# An antibody Fv against a DUF86 protein from Muribaculum

An aspartate bordered by nonpolar side chains marks this largely helical site on a DUF86 domain-containing protein from Muribaculum. All structures here are models, and every effect on binding is a computed estimate that no experiment has checked.

Target sequence: MREAIRDRERLLHIDEAIERLLDGSKSRIDEIREGSLEYYGIVKLLEIIGEAVYKLTSDFRDSHAETPWRQIERMRHVLVHGYYTVRYDFIKEVIETDIPILKSQIQKYLSEFD

Starting Fv: VH: QVQLVQSGAEVKKPGSSVKVSCKASGYTNTYVIIHWVRQAPGQGLEWIGYIDLYDGETEYNQKFKDKATITADESTNTAYMELSSLRSEDTAVYYCARSPLISLYWGQGTLVTVSS VL: DIQMTQSPSTLSASVGDRVTITCSASSSVNSVHWYQQKPGKAPKLLIYTTDDLLSGVPARFSGSGSGTEFTLTISSLQPDDFATYYCHQERNYLLTFGQGTKVEVK

Predicted structure:
């Protein structure tokens, strides 16, 4: 079905963005300065993730409802419209604890399309 | 770095109410969900409900729908849970837990004791 | 409404034992999380998404399963592992916990 192919493609985009996010922030997360190119890269990767989540079909999101799709989508909205109100220490927490869990979920969902 | 700090222990009489607070220190974002979970002595974890700090949406476990009222004050990053018509079986540790995306981060718990 | 049932409710074991805890869901779920709780403490996440260990969790912990049946295994029980373990799932922000499995000294 065309919708399933598009959902798989969006999941691949999420997975790629997560990989870049984790690689770019590894052991350097405490050294990244607000306003640096690395900082803006992190913010942009989080926006890419949220955008791809927004584009997933409702059928897919409803059948994978353990993932907090609404909160991930809202993270993008907050970053686009209120970037300077989001504290970096909160972004660090999301990257260090929640992003690895999201990656695990996304990879399991991608395996459903094998 | 972000901590959930709950209000102190309470001792209440049957039929009264209690309001437990949960403050997210060091936290300024409003897209977080705050869950409330209770644990009666020697018992397991029971989910009570949540509030979405973004829009104030709440959902409740059916068991607690007439017992608990969950609210929030965005200006102080504080969620509240009020328990009404307390009974001895409401004696429990009440936890708040936040979920910015997936994982739960737990407060220290608030013991509410209901006794004559 | 999904119900999560753990087995056994209590398990007596000795240091060095292999411990297996099961979690059955009333309907299919995509994954479960496993929490450890010690007396007077809030629960701590050990395993997320069925089989991924949280950073800093000892390799003796493992998870497996799919559909309605999930397991937590401790390959060689250590003194620090005597605790209560909960399986947990969420769907549309609604949380469900198993009733818990207390692992205690034999």
């Amino acid at each position: 079905m065309r919708e399933a192919i598009r959902d798989r493609e969006r999941l691949l985009h999420i997975d790629e963005a997560i990989e870049r996010l984790l690689d770019g922030s590894k052991s350097r997360i405490d050294e990244i300065r607000e306003g640096s190119l690395e900082y803006y890269g992190i913010v942009k990767l989080l926006e890419i993730i949220g955008e791809a989540v927004y584009k997933l079909t409702s059928d897919f999101r409803d059948s994978h409802a353990e993932t907090p799709w609404r909160q991930i989508e809202r993270m993008r909205h907050v970053l686009v419209h209120g970037y300077y109100t989001v504290r970096y220490d909160f972004i660090k927490e999301v990257i260090e604890t929640d992003i690895p869990i999201l990656k695990s979920q996304i990879q399991k969902y991608l395996s459903e399309f094998d | 770095q972000v901590q959930l700090v709950q209000s102190g222990a309470e001792v209440k009489k049957p039929g009264s109410s209690v309001k437990v607070s949960c403050k997210a220190s060091g936290y300024t974002n409003t897209y977080v969900i705050i869950h409330w979970v209770r644990q009666a002595p020697g018992q397991g974890l029971e989910w009570i409900g949540y509030i979405d700090l973004y829009d104030g949406e709440t959902e409740y476990n059916q068991k607690f729908k007439d017992k608990a009222t969950i609210t929030a004050d965005e200006s102080t990053n504080t969620a509240y849970m009020e328990l009404s018509s307390l009974r001895s079986e409401d004696t429990a540790v009440y936890y708040c837990a936040r979920s910015p995306l997936i994982s739960l981060y737990w407060g220290q718990g608030t013991l509410v004791t209901v006794s004559s | 409404d999904i119900q999560m049932t753990q087995s056994p409710s209590t398990l007596s074991a000795s240091v060095g034992d292999r411990v297996t805890i099961t979690c059955s869901a009333s309907s299919s779920v995509n994954s479960v999380h496993w929490y450890q709780q010690k007396p007077g403490k809030a629960p701590k996440l050990l395993i997320y998404t069925t089989d991924d260990l949280l950073s800093g969790v000892p390799a003796r912990f493992s998870g497996s399963g799919s559909g309605t049946e999930f397991t937590l295994t401790i390959s060689s029980l250590q003194p620090d592992d005597f605790a209560t373990y909960y399986c947990h799932q969420e769907r549309n922000y609604l949380l469900t916990f198993g009733q818990g499995t207390k692992v205690e000294v034999k």

Numbering is sequential along each chain. Antibody residues are marked VH or VL, and all others belong to the target. Each variant is compared with the template, the best design so far.

At the outset, VH CDR3 lies against that aspartate, Asp98, and the nearby Pro68, Ile72, Ile101 and Leu102. Acidic residues in VH CDR2 pair with Arg70 and Arg74, while VL CDR2 meets Lys108.

## VH CDR3 and its surroundings

With VH tyrosine 105 to arginine and VL arginine 91 to tyrosine, predicted binding is essentially unchanged. VH Arg105 keeps the hydrogen bond to Thr97 and adds a salt bridge to Glu93, while VL Tyr91 reaches Ala65 and the backbone of Asp62. The new polar contacts may only repay the cost of displacing water.

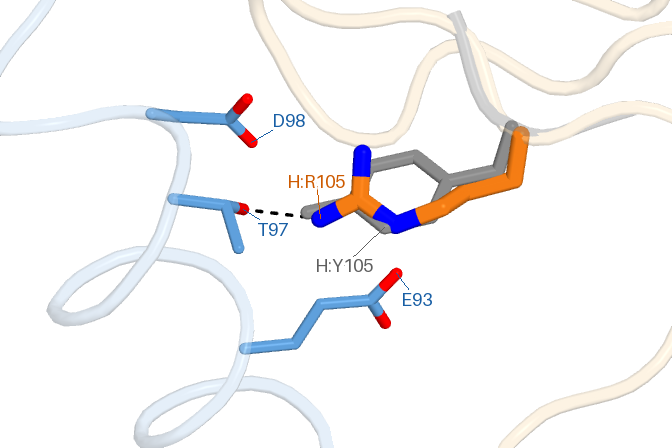
VH tyrosine 105 to arginine beside Glu93, Thr97 and Asp98, with the old side chain gray, the new one orange and target residues blue. Only one of the repeated predictions is pictured each time, with dashes for its possible hydrogen bonds; the description keeps to bonds found in a majority of the models.

Combining VH isoleucine 102 to phenylalanine with VL tyrosine 93 to asparagine gives stronger predicted binding. The aromatic ring keeps the isoleucine's contacts with Pro68, Ile101 and Leu102 and extends to Thr67, Asp98 and Gln105, and its backbone hydrogen-bonds to Asp98. VL Asn93 gives up most of the tyrosine's hold on Pro68, Arg70 and Gln71. Better filling by the phenylalanine is the likelier benefit, though it is not tested alone. This variant becomes the template.

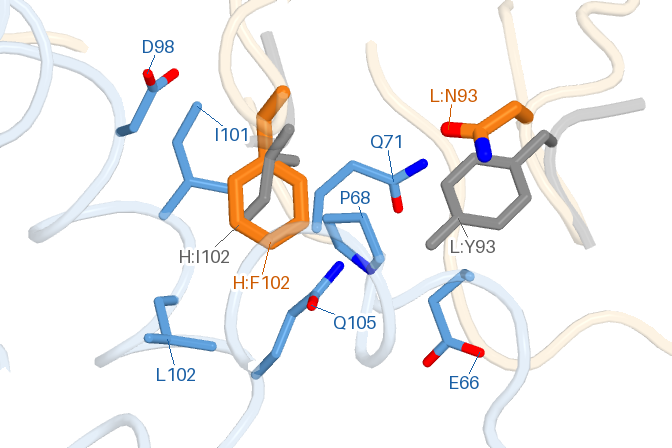
VH isoleucine 102 to phenylalanine and VL tyrosine 93 to asparagine, with Pro68, Gln71, Asp98, Ile101 and Leu102.

The variant carrying VH isoleucine 33 to proline and VH tyrosine 105 to leucine underperforms in silico. VH Pro33 still touches Gln71, but VH Leu105 loses the hydrogen bond to Thr97 and only grazes Glu93. Either that loss or proline's constraint on the backbone could be responsible, and both mutations are dropped.

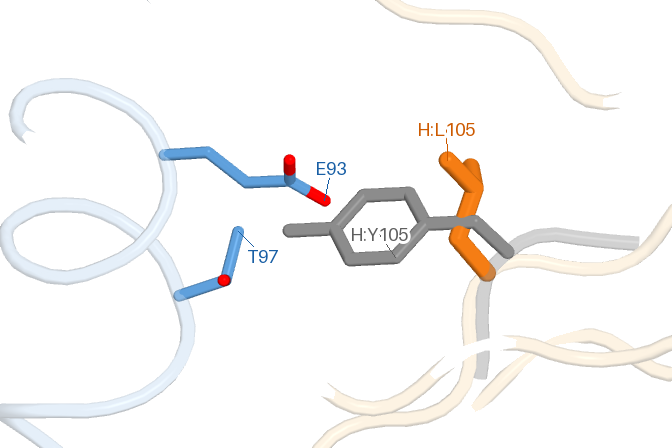
VH tyrosine 105 to leucine near Glu93 and Thr97.

VH proline 100 to leucine, together with VL tyrosine 48 to phenylalanine, outperforms the template in silico. The leucine reaches Glu93 as well as Phe90, and neighboring VH Leu101 trades contact with Pro68 for Val94. VL Phe48, in the framework, covers Pro100, Ile101 and Ser104 as the tyrosine did. A longer nonpolar side chain at VH position 100 plausibly fits the helix better. Both mutations enter the template.

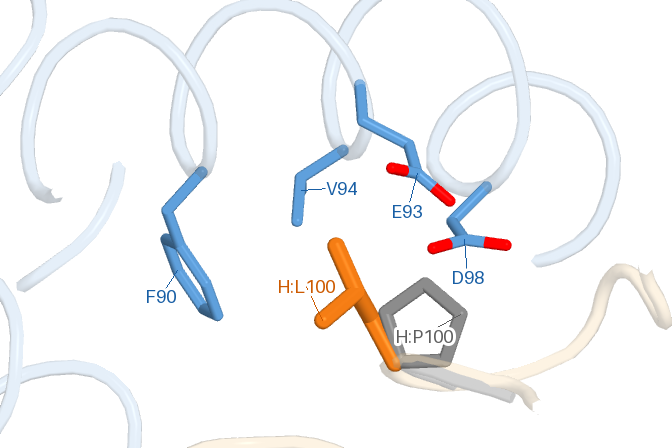
VH proline 100 to leucine beside Phe90, Glu93, Val94 and Asp98.

Predicted binding holds level after VH tyrosine 105 to aspartate and VL asparagine 93 to arginine. The aspartate puts a negative charge near Glu93, and VH Ser103 loses a hydrogen bond to Asp98. VL Arg93 rests on Pro68 and Gln71, which the asparagine only brushed. The effects may cancel, or both positions may be tolerant. The template stays.

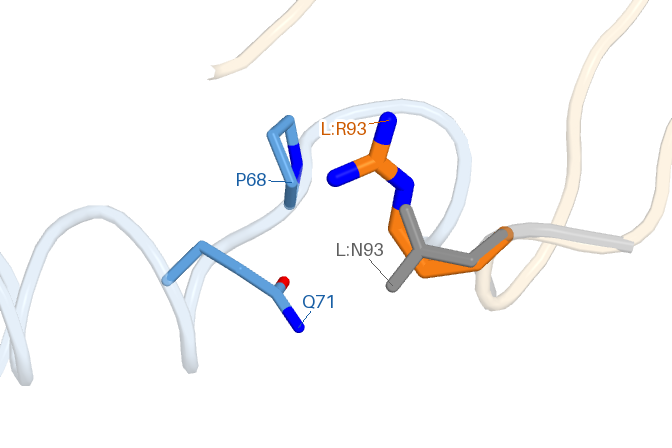
VL asparagine 93 to arginine with Pro68 and Gln71.

## The Glu66 loop and the Thr97 helix

VL valine 29 to isoleucine and VL asparagine 30 to histidine leave predicted binding about where it was. Neither side chain at VL position 29 makes lasting contact with the target. The histidine exchanges hydrogen bonds to Glu66 and the Ser63 backbone for contact with His64, Glu66 and Tyr109, while VL Ser31 takes up a bond to Glu66.

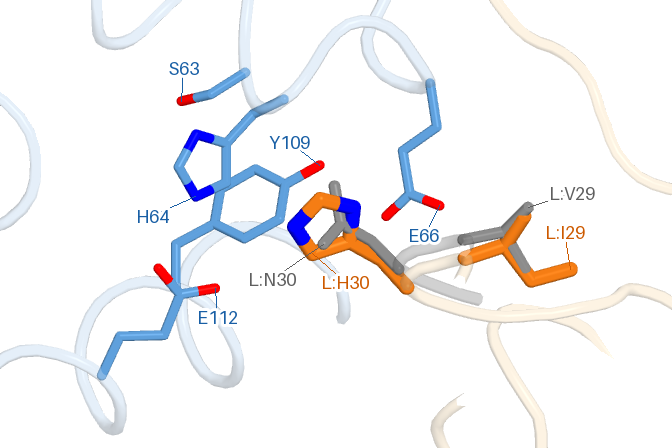
VL asparagine 30 to histidine and VL valine 29 to isoleucine, with Ser63, His64, Glu66 and Tyr109.

Paired instead with VH threonine 28 to serine, VL asparagine 30 to histidine performs on a par with the template in silico. The histidine makes the same exchange, and the serine loses only a marginal contact with Val86. This edge of the site seems to accept ring contact and hydrogen bonding equally. Neither histidine variant is kept.

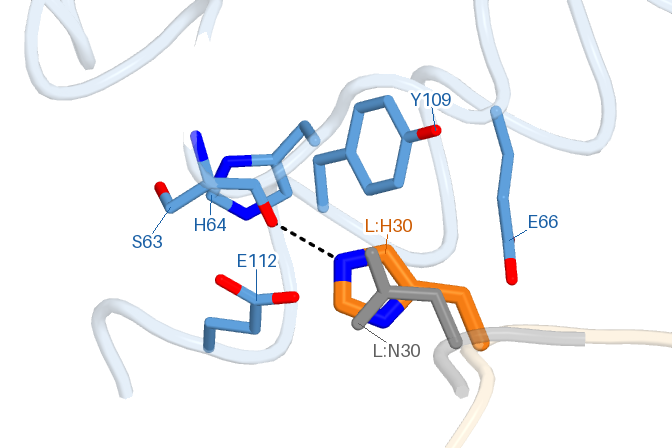
VL asparagine 30 to histidine among Ser63, His64, Glu66 and Tyr109.

Predicted binding is stronger with VH serine 103 to tyrosine and VL glutamate 90 to alanine. The tyrosine lies against Thr97, giving up the serine's hydrogen bonds to the Thr97 backbone and the Asp98 side chain but keeping its own backbone bond to Asp98. VL position 90 stays at the fringe of Ala65 and Glu66, and VL Ser31 replaces VL Asn30 in bonding to Glu66. The gain could reflect added aromatic surface, removal of a negative charge near Glu66, or both. This is the new template.

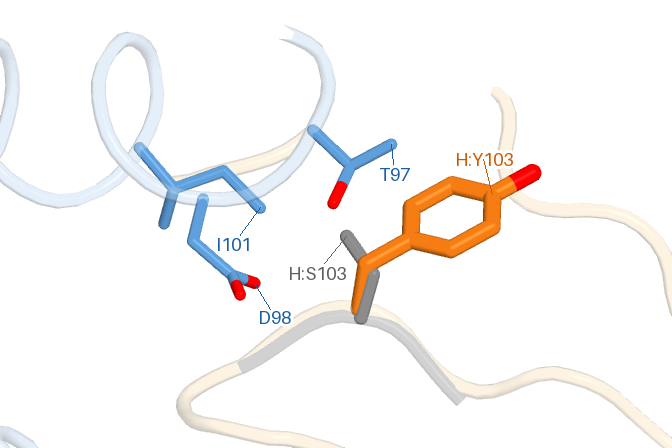
VH serine 103 to tyrosine with Thr97, Asp98 and Ile101.

## The face opposite VH CDR1

VH tyrosine 31 to asparagine with VH isoleucine 33 to leucine makes no clear difference to predicted binding. The tyrosine spanned His77, Val78, Val86 and Phe90, whereas the asparagine touches Val78 and hydrogen-bonds to Arg74. VH Leu33 loses contact with Gln71. The contacts do not explain why these losses cost so little.

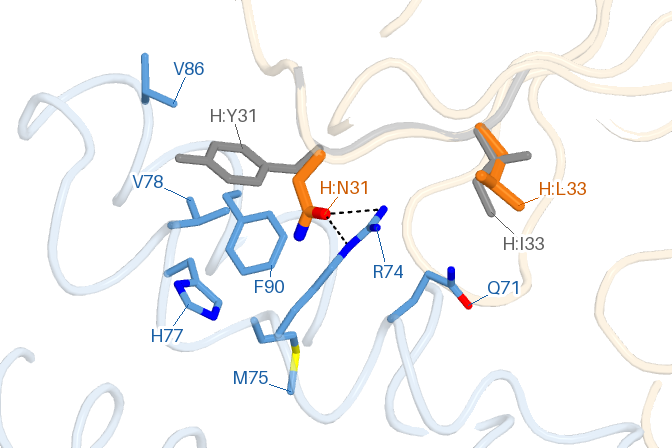
VH tyrosine 31 to asparagine and VH isoleucine 33 to leucine, with Gln71, Arg74, His77, Val78 and Phe90.

A variant with VH tyrosine 27 to arginine and VH glutamate 57 to aspartate matches the template in silico. The arginine replaces contact with Asp89 and a hydrogen bond to Glu93 with an Asp89 salt bridge and contact with Thr85. VH Asp57, though shorter, still pairs with Arg70. These look like even exchanges, and the template is retained.

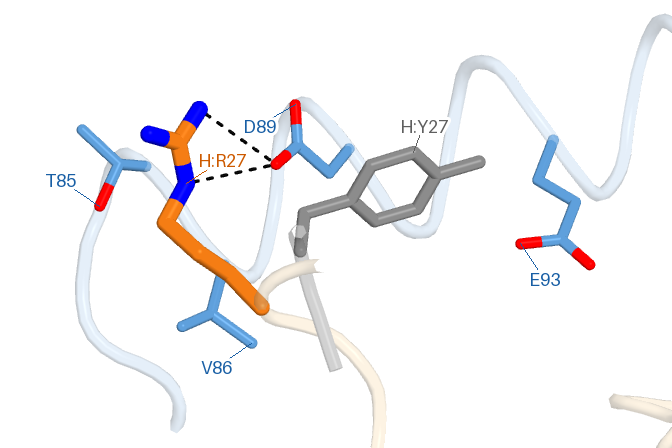
VH tyrosine 27 to arginine near Thr85, Asp89 and Glu93.

## Around Ile101 and its neighbors

VH leucine 101 to asparagine plus VH phenylalanine 102 to isoleucine weakens predicted binding. The asparagine leaves Gln71, Ile72 and Asp98 for Pro68 and Gln105, and the isoleucine touches only Glu66 and Ile101. The backbone bonds from VH positions 102 and 103 to Asp98 vanish, and VH Leu100 loses Phe90 and Glu93. The whole loop appears to shift when its nonpolar tip becomes smaller and more polar. The variant is discarded.

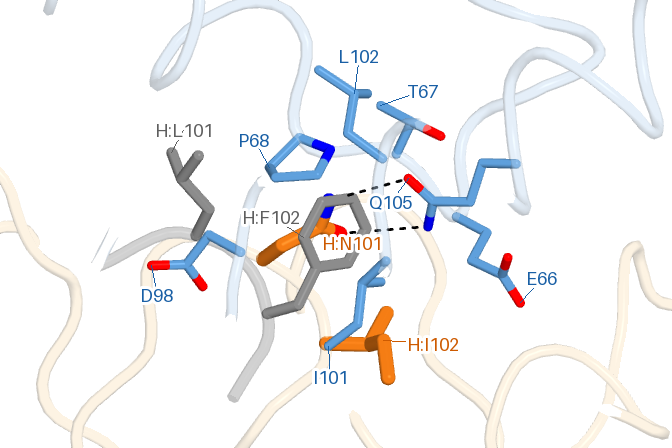
VH phenylalanine 102 to isoleucine and VH leucine 101 to asparagine, with Pro68, Asp98, Ile101, Leu102 and Gln105.

VL asparagine 30 to histidine, now with VL phenylalanine 48 to tyrosine, yields similar predicted binding and is not adopted. The histidine adds His64, Tyr109 and a hydrogen bond to Glu112 to the asparagine's contact with Glu66. The tyrosine covers the same residues as the phenylalanine. Its hydroxyl therefore seems unimportant, which points to VH Leu100 as the likelier source of the earlier gain.

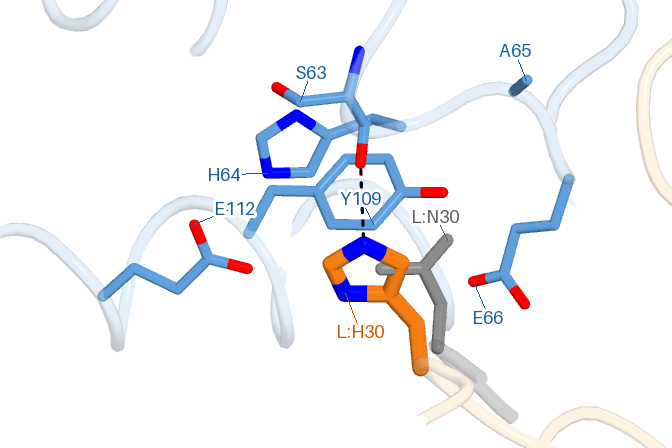
VL asparagine 30 to histidine with His64, Glu66, Tyr109 and Glu112.

Together, VH tyrosine 105 to histidine and VL phenylalanine 48 to leucine underperform in silico. The histidine hydrogen-bonds to Glu93, where the tyrosine simply rested. The leucine keeps Ile101 but loses Pro100 and Ser104, and new bonds from VL Asp52 to Ser104 and Lys108 do not compensate. Losing the broad ring at VL position 48 is a plausible cause, although the histidine cannot be excluded. The template stands.

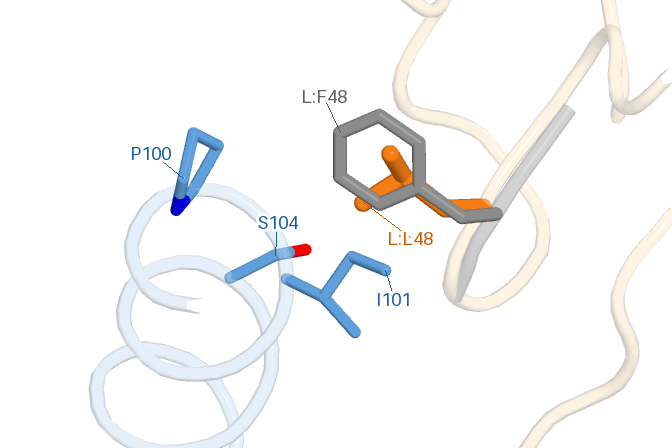
VL phenylalanine 48 to leucine against Pro100, Ile101 and Ser104.

## The Arg74 helix

Little changes in predicted binding with VH valine 32 to threonine and VH tyrosine 54 to phenylalanine. The threonine just reaches Arg74, where the valine had no steady contact. Either ring at VH position 54 lies against Arg74 and His77, suggesting that the hydroxyl is dispensable.

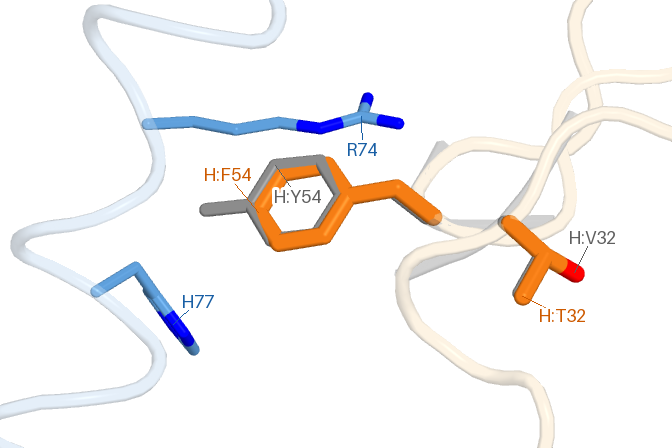
VH tyrosine 54 to phenylalanine and VH valine 32 to threonine, with Arg74 and His77.

VH isoleucine 33 to valine and VL asparagine 92 to threonine also draw level with the template in silico. The shorter valine largely withdraws from Gln71. VL Thr92 preserves the hydrogen bond to Ala65, as expected for a bond between backbones.

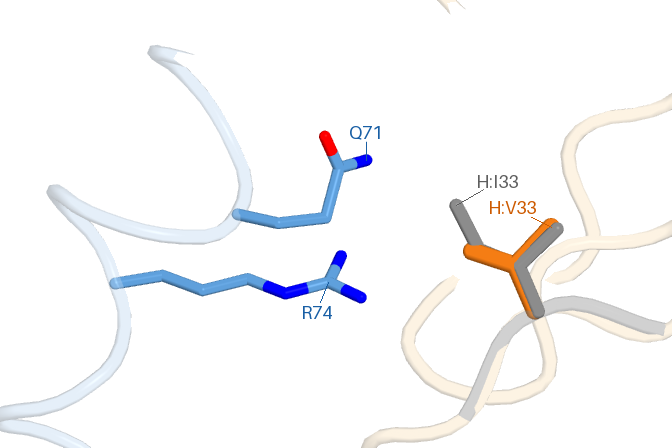
VH isoleucine 33 to valine near Gln71 and Arg74.

For VH tyrosine 31 to isoleucine with VH aspartate 52 to serine, predicted binding is comparable, so the template remains. The isoleucine keeps Phe90, exchanges His77, Val78 and Val86 for Arg74 and Met75, and bonds through its backbone to Gln71. The serine gives up salt bridges to Arg70 and Arg74 and a bond to Gln71, but hydrogen-bonds to Arg74. VH Asp55 now pairs with Arg74, perhaps covering the loss.

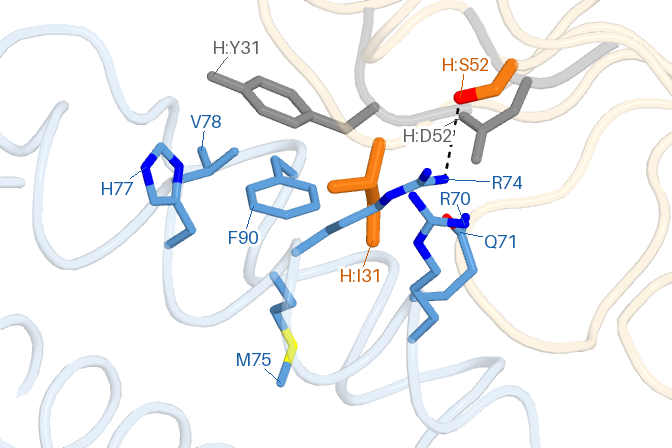
VH tyrosine 31 to isoleucine and VH aspartate 52 to serine, with Arg70, Gln71, Arg74, Met75 and Phe90.

## The interface as a whole

The best design carries VH Leu100, Phe102 and Tyr103, with VL Phe48, Ala90 and Asn93. Its predicted binding is far stronger than that of the starting Fv, and its interface is modeled with confidence.

Final Fv: VH: QVQLVQSGAEVKKPGSSVKVSCKASGYTNTYVIIHWVRQAPGQGLEWIGYIDLYDGETEYNQKFKDKATITADESTNTAYMELSSLRSEDTAVYYCARSLLFYLYWGQGTLVTVSS VL: DIQMTQSPSTLSASVGDRVTITCSASSSVNSVHWYQQKPGKAPKLLIFTTDDLLSGVPARFSGSGSGTEFTLTISSLQPDDFATYYCHQARNNLLTFGQGTKVEVK

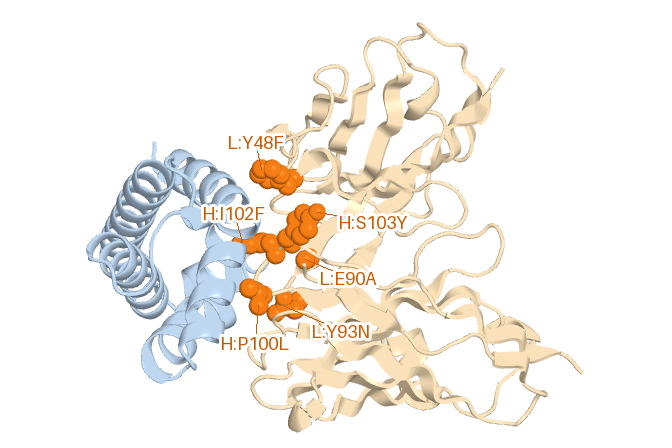
The final complex, with the target pale blue, the Fv pale orange and side chains that differ from the start as orange spheres.

The predictions favor large nonpolar or aromatic side chains along VH CDR3, although every gain comes from a pair of mutations. VH Leu100 covers Phe90, Glu93 and Val94, and VH Leu101 meets Ile72. VH Phe102 sits among Pro68, Ile101 and Leu102, and VH Tyr103 lies on Thr97. The backbones of these two aromatic residues hydrogen-bond to Asp98.

Around this core, the models favor an aromatic ring at VL position 48 and accept small, uncharged residues at VL positions 90 and 93. Acidic partners for Arg70, Arg74 and Lys108 persist, but extra peripheral salt bridges and hydrogen bonds bring no clear predicted gain. The changes to avoid are those found in variants with weaker predicted binding: a smaller, more polar tip at VH positions 101 and 102, proline at VH 33 with leucine at VH 105, and leucine at VL 48 with histidine at VH 105.